A nanobody against a ketopantoate reductase C-terminal domain-containing protein

The target is a ketopantoate reductase C-terminal domain-containing protein from Actinomycetota, or possibly one domain of it: MTSMIATPPSHAGSPRSLLVARGPSVDDVVTAASDAVAGLSLEDPRWETVGARLTAVVDATRLACGLAGSPIGPDEPVAPTMRLRDLGRLAQIIAGGRTPRDLTVPRAIEELLWSLQVAAA

The starting binder is a 125-residue nanobody: QVQLVESGGGSVQAGGSLRLSCAASGQTSSINIIGWFRQAPGKEREGVAALRISDGSAYYADSVKGRFTVSLDNAKNTVYLQMNSLKPEDTALYYCAADVKSGFFSINPSRYNYWGQGTQVTVSA

Co-folded model of the target and the binder:
Amino acid sequence: MTSMIATPPSHAGSPRSLLVARGPSVDDVVTAASDAVAGLSLEDPRWETVGARLTAVVDATRLACGLAGSPIGPDEPVAPTMRLRDLGRLAQIIAGGRTPRDLTVPRAIEELLWSLQVAAA
Amino acid sequence: QVQLVESGGGSVQAGGSLRLSCAASGQTSSINIIGWFRQAPGKEREGVAALRISDGSAYYADSVKGRFTVSLDNAKNTVYLQMNSLKPEDTALYYCAADVKSGFFSINPSRYNYWGQGTQVTVSA
Repeated sequence: MTSMIATPPSHAGSPRSLLVARGPSVDDVVTAASDAVAGLSLEDPRWETVGARLTAVVDATRLACGLAGSPIGPDEPVAPTMRLRDLGRLAQIIAGGRTPRDLTVPRAIEELLWSLQVAAA
Repeated sequence: QVQLVESGGGSVQAGGSLRLSCAASGQTSSINIIGWFRQAPGKEREGVAALRISDGSAYYADSVKGRFTVSLDNAKNTVYLQMNSLKPEDTALYYCAADVKSGFFSINPSRYNYWGQGTQVTVSA
């Protein structure tokens, strides 16, 4: 009976052989953030919280990719369309190949994604 | 292919406890995340908790945090949802679901590839 826990490959002595719990890929982050907010109308009162959390995800992900962070502050009084455009710009950078889609980002970003998802649920 | 079977549902009075089981079979080594979801009549299916198989880390919806705990029995390929201090609002059909693709935590049902049939939990006032 094969266990559901995958034993990390031990191996070759390479520095990557002990990573058991990797964070999401950049593509996963963009997809999850987009999915989380897709059902919110622009007038939804949840944007009061969702906006800051979306920007936190975008900012952290950009920095993990070696890009300049989000130009929008999380507390800036901007319309939801500006927050969505910020996410869209990151998606375009990834689609353009400047950042590999499969680049793994730090696990701290999972916490930001979870927080965003809860606020938008 | 992955098959999931929930069990352990039932009726309990408010303040009581239940433990749900999600038994996995098939290609279980492909499972990254087990999520727990619930759906009350006339409501949307909502995420309750998620557990990463590889390291046991977990996240919870705000409505259940502190009352519900997920855990893994690796020898039995079974994930548990321990539900304490149950409230009538917890009444729902509970599902477990498996992510075999992304490996990141999601509260969104559409991100999960395989689903169980559900087990009913009813909490009386």

Numbering runs sequentially along each chain, not by an antibody scheme. The site is largely helical. One stretch of the target presents Asp28, Ala32 and Asp35 to the binder's CDR3 loop, and another presents Arg107, Glu110, Glu111, Trp114 and Gln117 to CDR2 and CDR3. The target's N-terminus initially lies against CDR1, CDR2 and the framework.

Nothing here is measured: the structures and all effects on binding are computed. In each round, a script changes the working design, meaning the best binder so far.

Round 1. Ile53→Thr and Phe104→Trp are assessed together, and the variant is predicted to bind more strongly than the start. In CDR2, Thr53 keeps contact with target Met4 but gives up Ile5. In CDR3, Trp104 still rests on target Asp28 and Ala32, and adds a hydrogen bond to Asp28, which an indole can donate and a phenyl ring cannot. This round cannot separate the two changes, and both enter the working design.

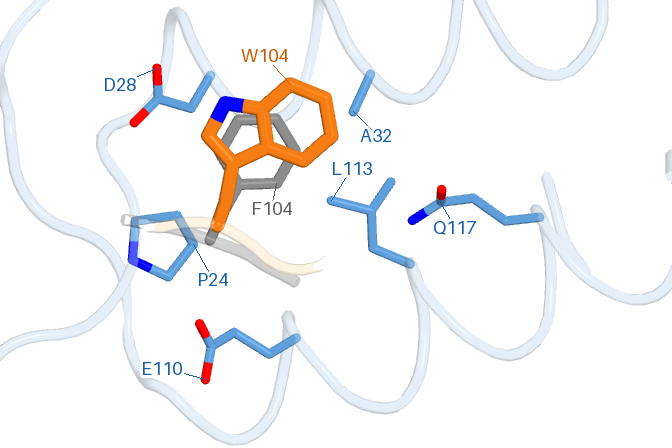
Phe104→Trp, with the old side chain gray, the new one orange, and target residues including Asp28 and Ala32 blue. In every panel, a dashed line is a polar contact in that particular model; the text goes by what most predictions agree on, which may be fewer bonds.

Round 2. Phe105→Leu is evaluated, and the result is a far looser binder in the model. The CDR3 phenylalanine lies against target Glu110 and Trp114 while its backbone hydrogen-bonds to Gln117. With leucine, no reliable complex emerges, perhaps because a short, forked side chain fits this surface poorly. Phe105 stays.

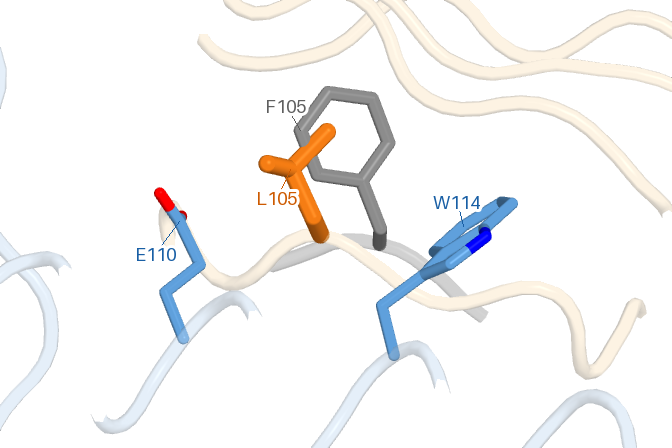
Phe105→Leu beside target Glu110 and Trp114.

Round 3. For Tyr59→Asp, predicted affinity declines steeply. This CDR2 tyrosine covers target Glu111 and Trp114, and the variant cannot be placed with confidence. Aspartate removes the ring and would bring negative charge toward a glutamate, either of which could hurt. The change is dropped.

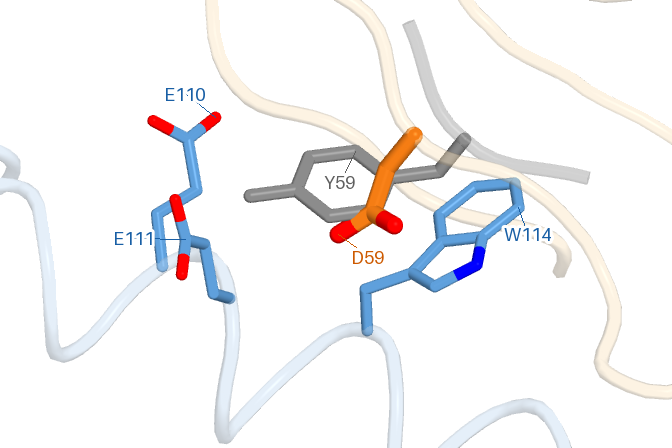
Tyr59→Asp beside target Glu110, Glu111 and Trp114.

Round 4. All told, Ser106→Asp is expected to make binding much weaker. Ser106, in CDR3, hydrogen-bonds to target Gln117. The variant's position is uncertain, so a penalty for added size or charge is only a guess. Serine remains.

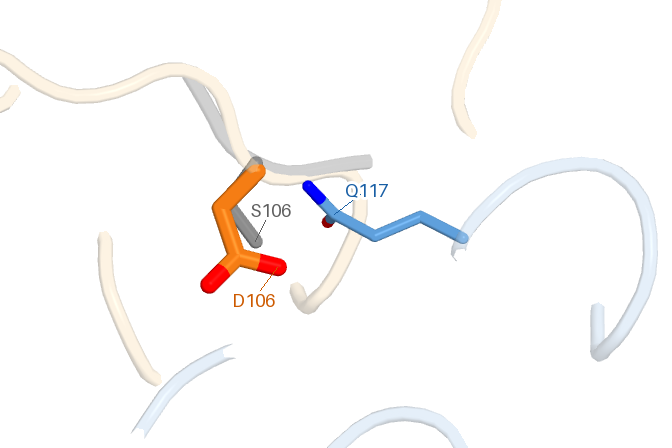
Ser106→Asp, laid onto the earlier design's pose, with target Gln117.

Round 5. In the modelled complex, Phe105→Met is a strongly affinity-enhancing change. Methionine keeps the packing against target Trp114 and the backbone bond to Gln117, but lets go of Glu110. Next door, binder Trp104 now reaches target Thr31. A flexible, unbranched chain may settle here in a way that neither phenylalanine nor leucine can. Met105 joins the working design.

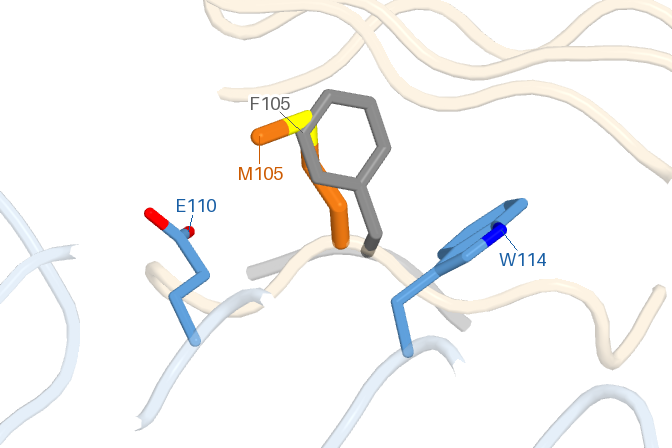
Phe105→Met beside target Glu110 and Trp114.

Round 6. Binding is assessed for Arg52→Ser, and the variant is predicted to bind far less strongly. Arg52, in CDR2, forms a salt bridge with target Glu110 and a hydrogen bond to the backbone of target Arg22. Serine yields no dependable pose, suggesting that these bonds outweigh any repulsion from nearby target Arg107. Arginine is kept.

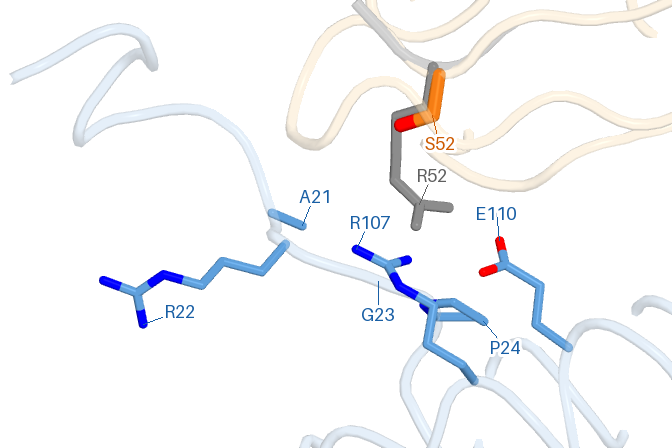
Arg52→Ser, laid onto the earlier design's pose, with target Arg22, Arg107 and Glu110.

Round 7. Ser54→Val is evaluated next, giving a much looser predicted binder. The CDR2 serine only grazes target Ile5 and Ala21, whereas valine packs against Ala21. Contacts appear elsewhere, including binder Met105 with target Glu110, while binder Trp104 loses target Thr31. These shifts do not clearly explain so large a decline, and the change is discarded.

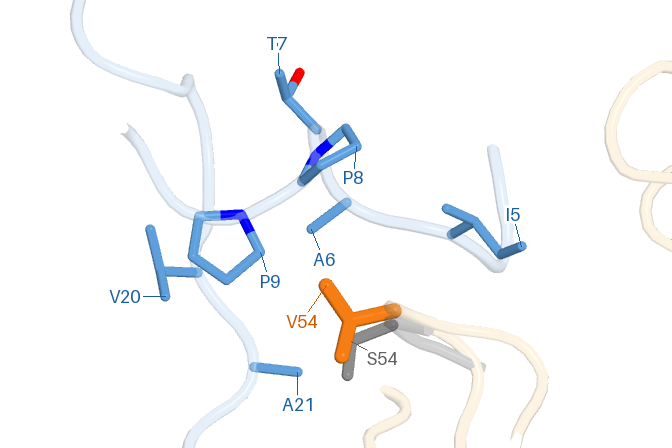
Ser54→Val among target residues including Ile5, Val20 and Ala21.

Round 8. For Arg52→Lys with Asp55→Ser, computed affinity falls sharply. Both CDR2 residues normally form salt bridges, Arg52 with target Glu110 and Asp55 with target Arg107. Lysine keeps the charge but lacks arginine's broad hydrogen-bonding group, and serine is neutral. No trustworthy pose results, and neither change can be blamed alone. Both are dropped.

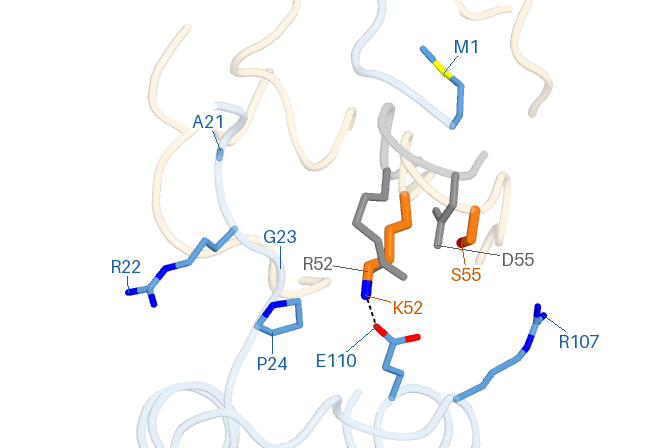
Arg52→Lys and Asp55→Ser near target Arg22, Arg107 and Glu110.

Round 9. Overall, the Arg52→Leu variant is predicted to bind far more weakly. Leucine cannot pair with target Glu110 or bond to the backbone of target Arg22, and the binder's placement is again unclear. Hydrophobic bulk seems no substitute for arginine, which stays.

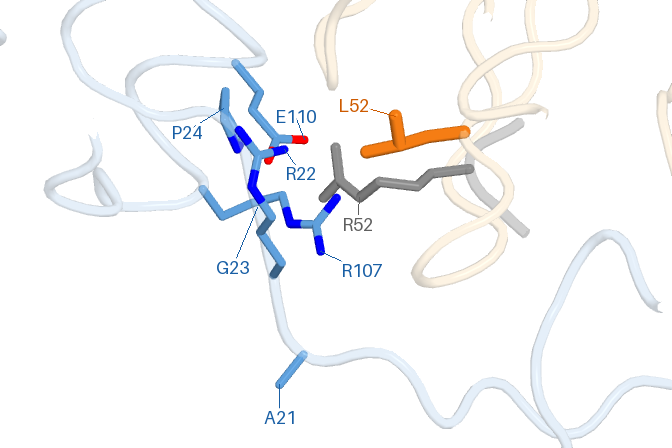
Arg52→Leu near target Arg22, Arg107 and Glu110.

Round 10. Ser106→Asp, now tried alongside Met105, is a strongly affinity-reducing change in the model. Aspartate retains the hydrogen bond to target Gln117, but binder Met105 loses its backbone bond to that residue, and binder Ser57 its bond to target Arg107. Some new packing appears elsewhere. With round 4, this suggests that a carboxylate unsettles the arrangement around target Gln117. Ser106 is retained.

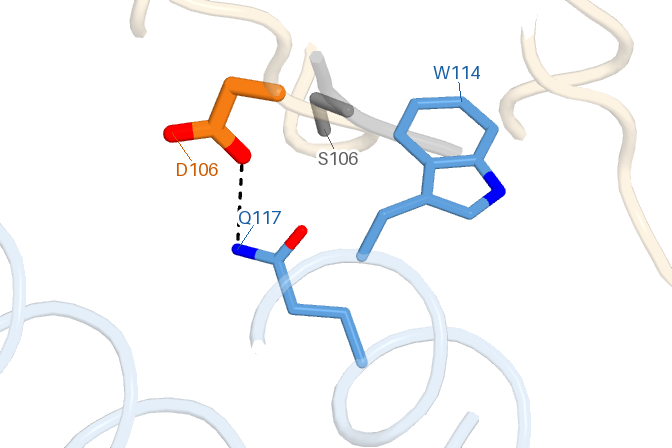
Ser106→Asp beside target Trp114 and Gln117.

Round 11. The reversal Trp104→Phe is assessed, and the variant is expected to bind much less strongly. The smaller ring keeps target Asp28 and Ala32 but not Thr31. The binder shifts, and its Met105 comes away from target Trp114. This isolates one change from round 1 and supports keeping tryptophan, although Thr53's own contribution remains unknown.

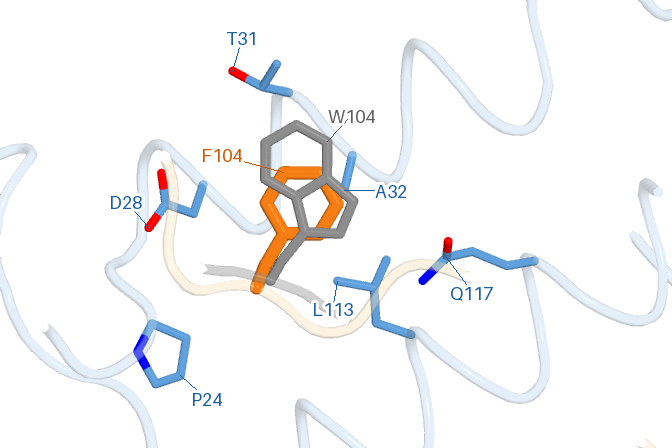
Trp104→Phe near target Asp28, Thr31 and Ala32.

Round 12. Ile107→Pro is evaluated, and the result is a far looser predicted binder. This CDR3 isoleucine nestles against target Trp114, Gln117 and Val118, with a backbone hydrogen bond to Gln117. Proline, which has no backbone NH, loses that bond and the Val118 contact. Binder Tyr60 also loses its backbone bond to target Trp114. Both shape and backbone chemistry probably matter, and isoleucine stays.

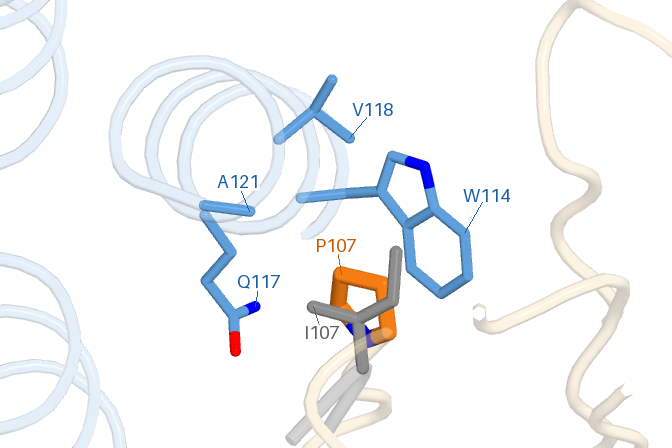
Ile107→Pro beside target Trp114, Gln117, Val118 and Ala121.

Round 13. For Gly103→Glu, modelled affinity declines. Either residue only brushes target Gly23 and Glu110 from CDR3, so glutamate may put a charge near a like charge for little return. Binder Ser57 also loses its bond to target Arg107, and binder Trp104 its contact with target Thr31. Glycine remains.

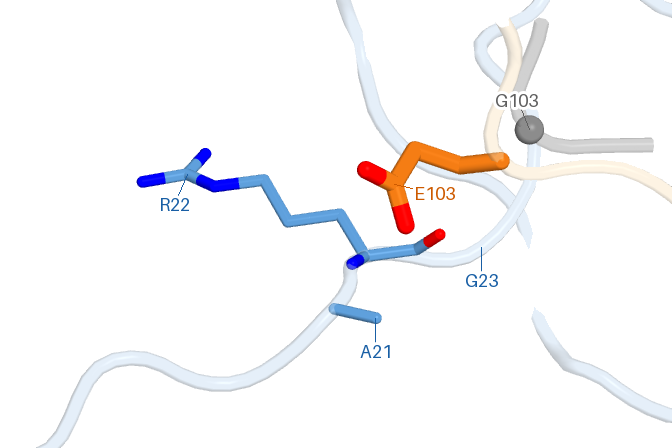
Gly103→Glu near target Ala21, Arg22 and Gly23.

Round 14. All told, the Arg111→Tyr variant binds much more weakly in the prediction. In the working design, this CDR3 arginine only skims target Asp35, whereas tyrosine packs against it and forms a hydrogen bond. However, the binder moves, losing the same Ser57 and Trp104 contacts as in round 13. The local gain apparently costs the wider fit, and the change is dropped.

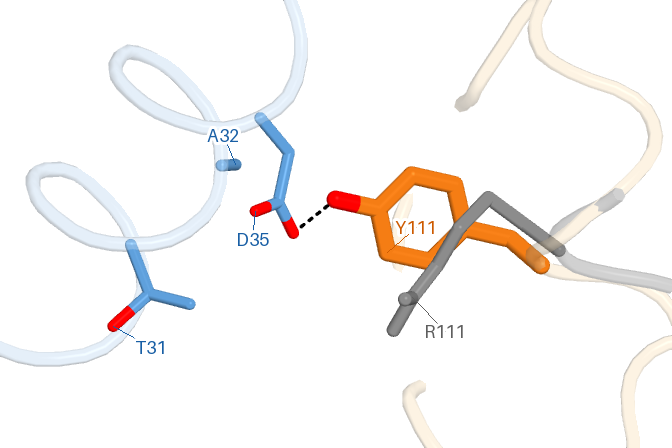
Arg111→Tyr beside target Thr31, Ala32 and Asp35.

Round 15. Ile107→Leu is computed to be a strongly affinity-reducing change. No credible pose replaces the one in which isoleucine meets target Trp114, Gln117 and Val118. Leucine has the same size but branches farther from the backbone, so this patch seems to select for shape as well as hydrophobicity. Isoleucine is kept.

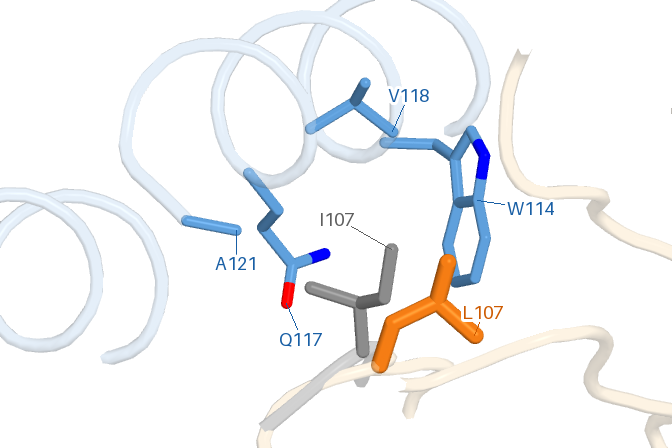
Ile107→Leu, laid onto the earlier design's pose, with target Trp114, Gln117 and Val118.

Round 16. Binding is assessed for Ser57→Val, and the variant is predicted to bind more strongly than the working design. This CDR2 position trades a hydrogen bond to target Arg107 for packing against it, and binder Tyr59 gains a hydrogen bond to target Glu110. Arginine offers nonpolar surface as well as charge, which valine may exploit. Val57 is carried forward.

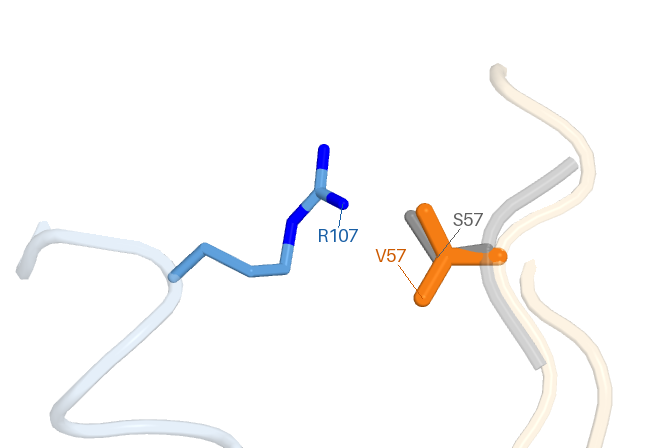
Ser57→Val beside target Arg107.

Round 17. Tyr59→Asp is evaluated again, and the resulting binder is predicted to be far looser. Tyrosine now hydrogen-bonds to target Glu110 and lies across Glu110, Glu111 and Trp114. Aspartate keeps only the Trp114 contact. As in round 3, a short acid seems ill suited to this acidic surface, and tyrosine stays.

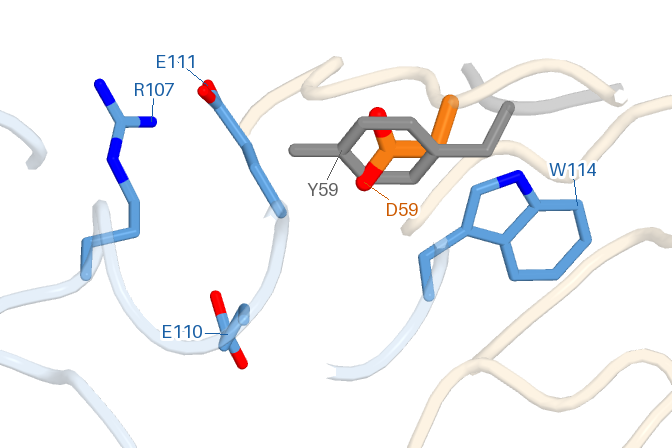
Tyr59→Asp near target Arg107, Glu110, Glu111 and Trp114.

Round 18. For Trp104→Val, predicted affinity drops steeply. Tryptophan now spans target Asp28, Thr31, Ala32 and Leu113, while valine reaches only Asp28 and Ala32. Binder Ser102 and Arg111 gain packing nearby, but hydrogen bonds from binder Tyr59 to target Glu110 and from binder Ile107 to target Gln117 disappear. As round 11 also suggests, the indole's reach seems important. The change is discarded.

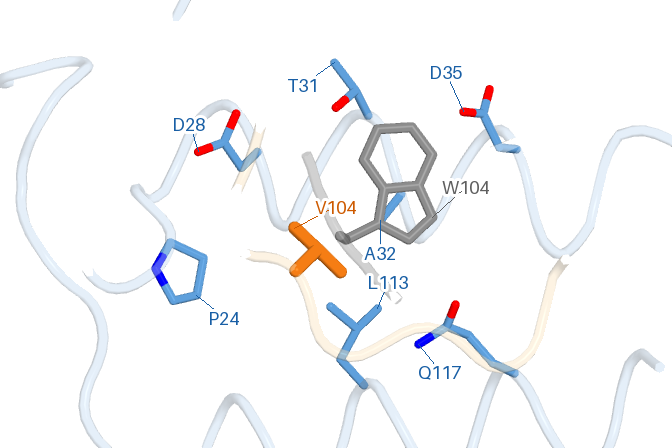
Trp104→Val near target Asp28, Thr31, Ala32 and Leu113.

The best design overall is that of round 16, carrying Ile53→Thr, Ser57→Val, Phe104→Trp and Phe105→Met. It is predicted to bind far more strongly than the start, through a confidently modelled interface.

Its sequence is: QVQLVESGGGSVQAGGSLRLSCAASGQTSSINIIGWFRQAPGKEREGVAALRTSDGVAYYADSVKGRFTVSLDNAKNTVYLQMNSLKPEDTALYYCAADVKSGWMSINPSRYNYWGQGTQVTVSA

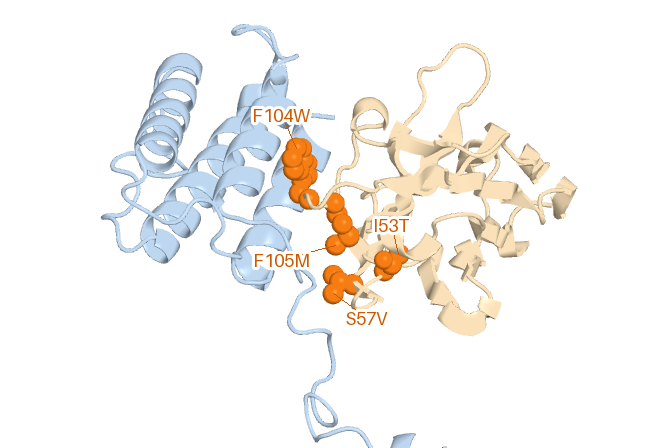
The whole final complex, with the target pale blue, the binder pale orange, and side chains that differ from the start as orange spheres.

The predictions favor a binder that grips the target's helices with CDR2 and CDR3. In CDR3, they favor a large tryptophan at 104 reaching from target Asp28 to Leu113, and a flexible methionine at 105 against target Trp114. A small serine at 106 bonds to target Gln117, and isoleucine at 107 fits against target Trp114 and Val118. The backbones of binder residues 105 and 107 also hold target Gln117, while binder Arg111 pairs with target Asp35.

In CDR2, the predictions favor arginine at 52 and tyrosine at 59, both engaging target Glu110, and a small hydrophobic valine at 57 against target Arg107. They disfavor acids at binder positions 59, 103 and 106, smaller residues at 104, leucine at 105 or 107, proline at 107, and the tested replacements of Arg52. They also disfavor valine at 54 and tyrosine at 111, which add local contacts yet weaken predicted binding overall.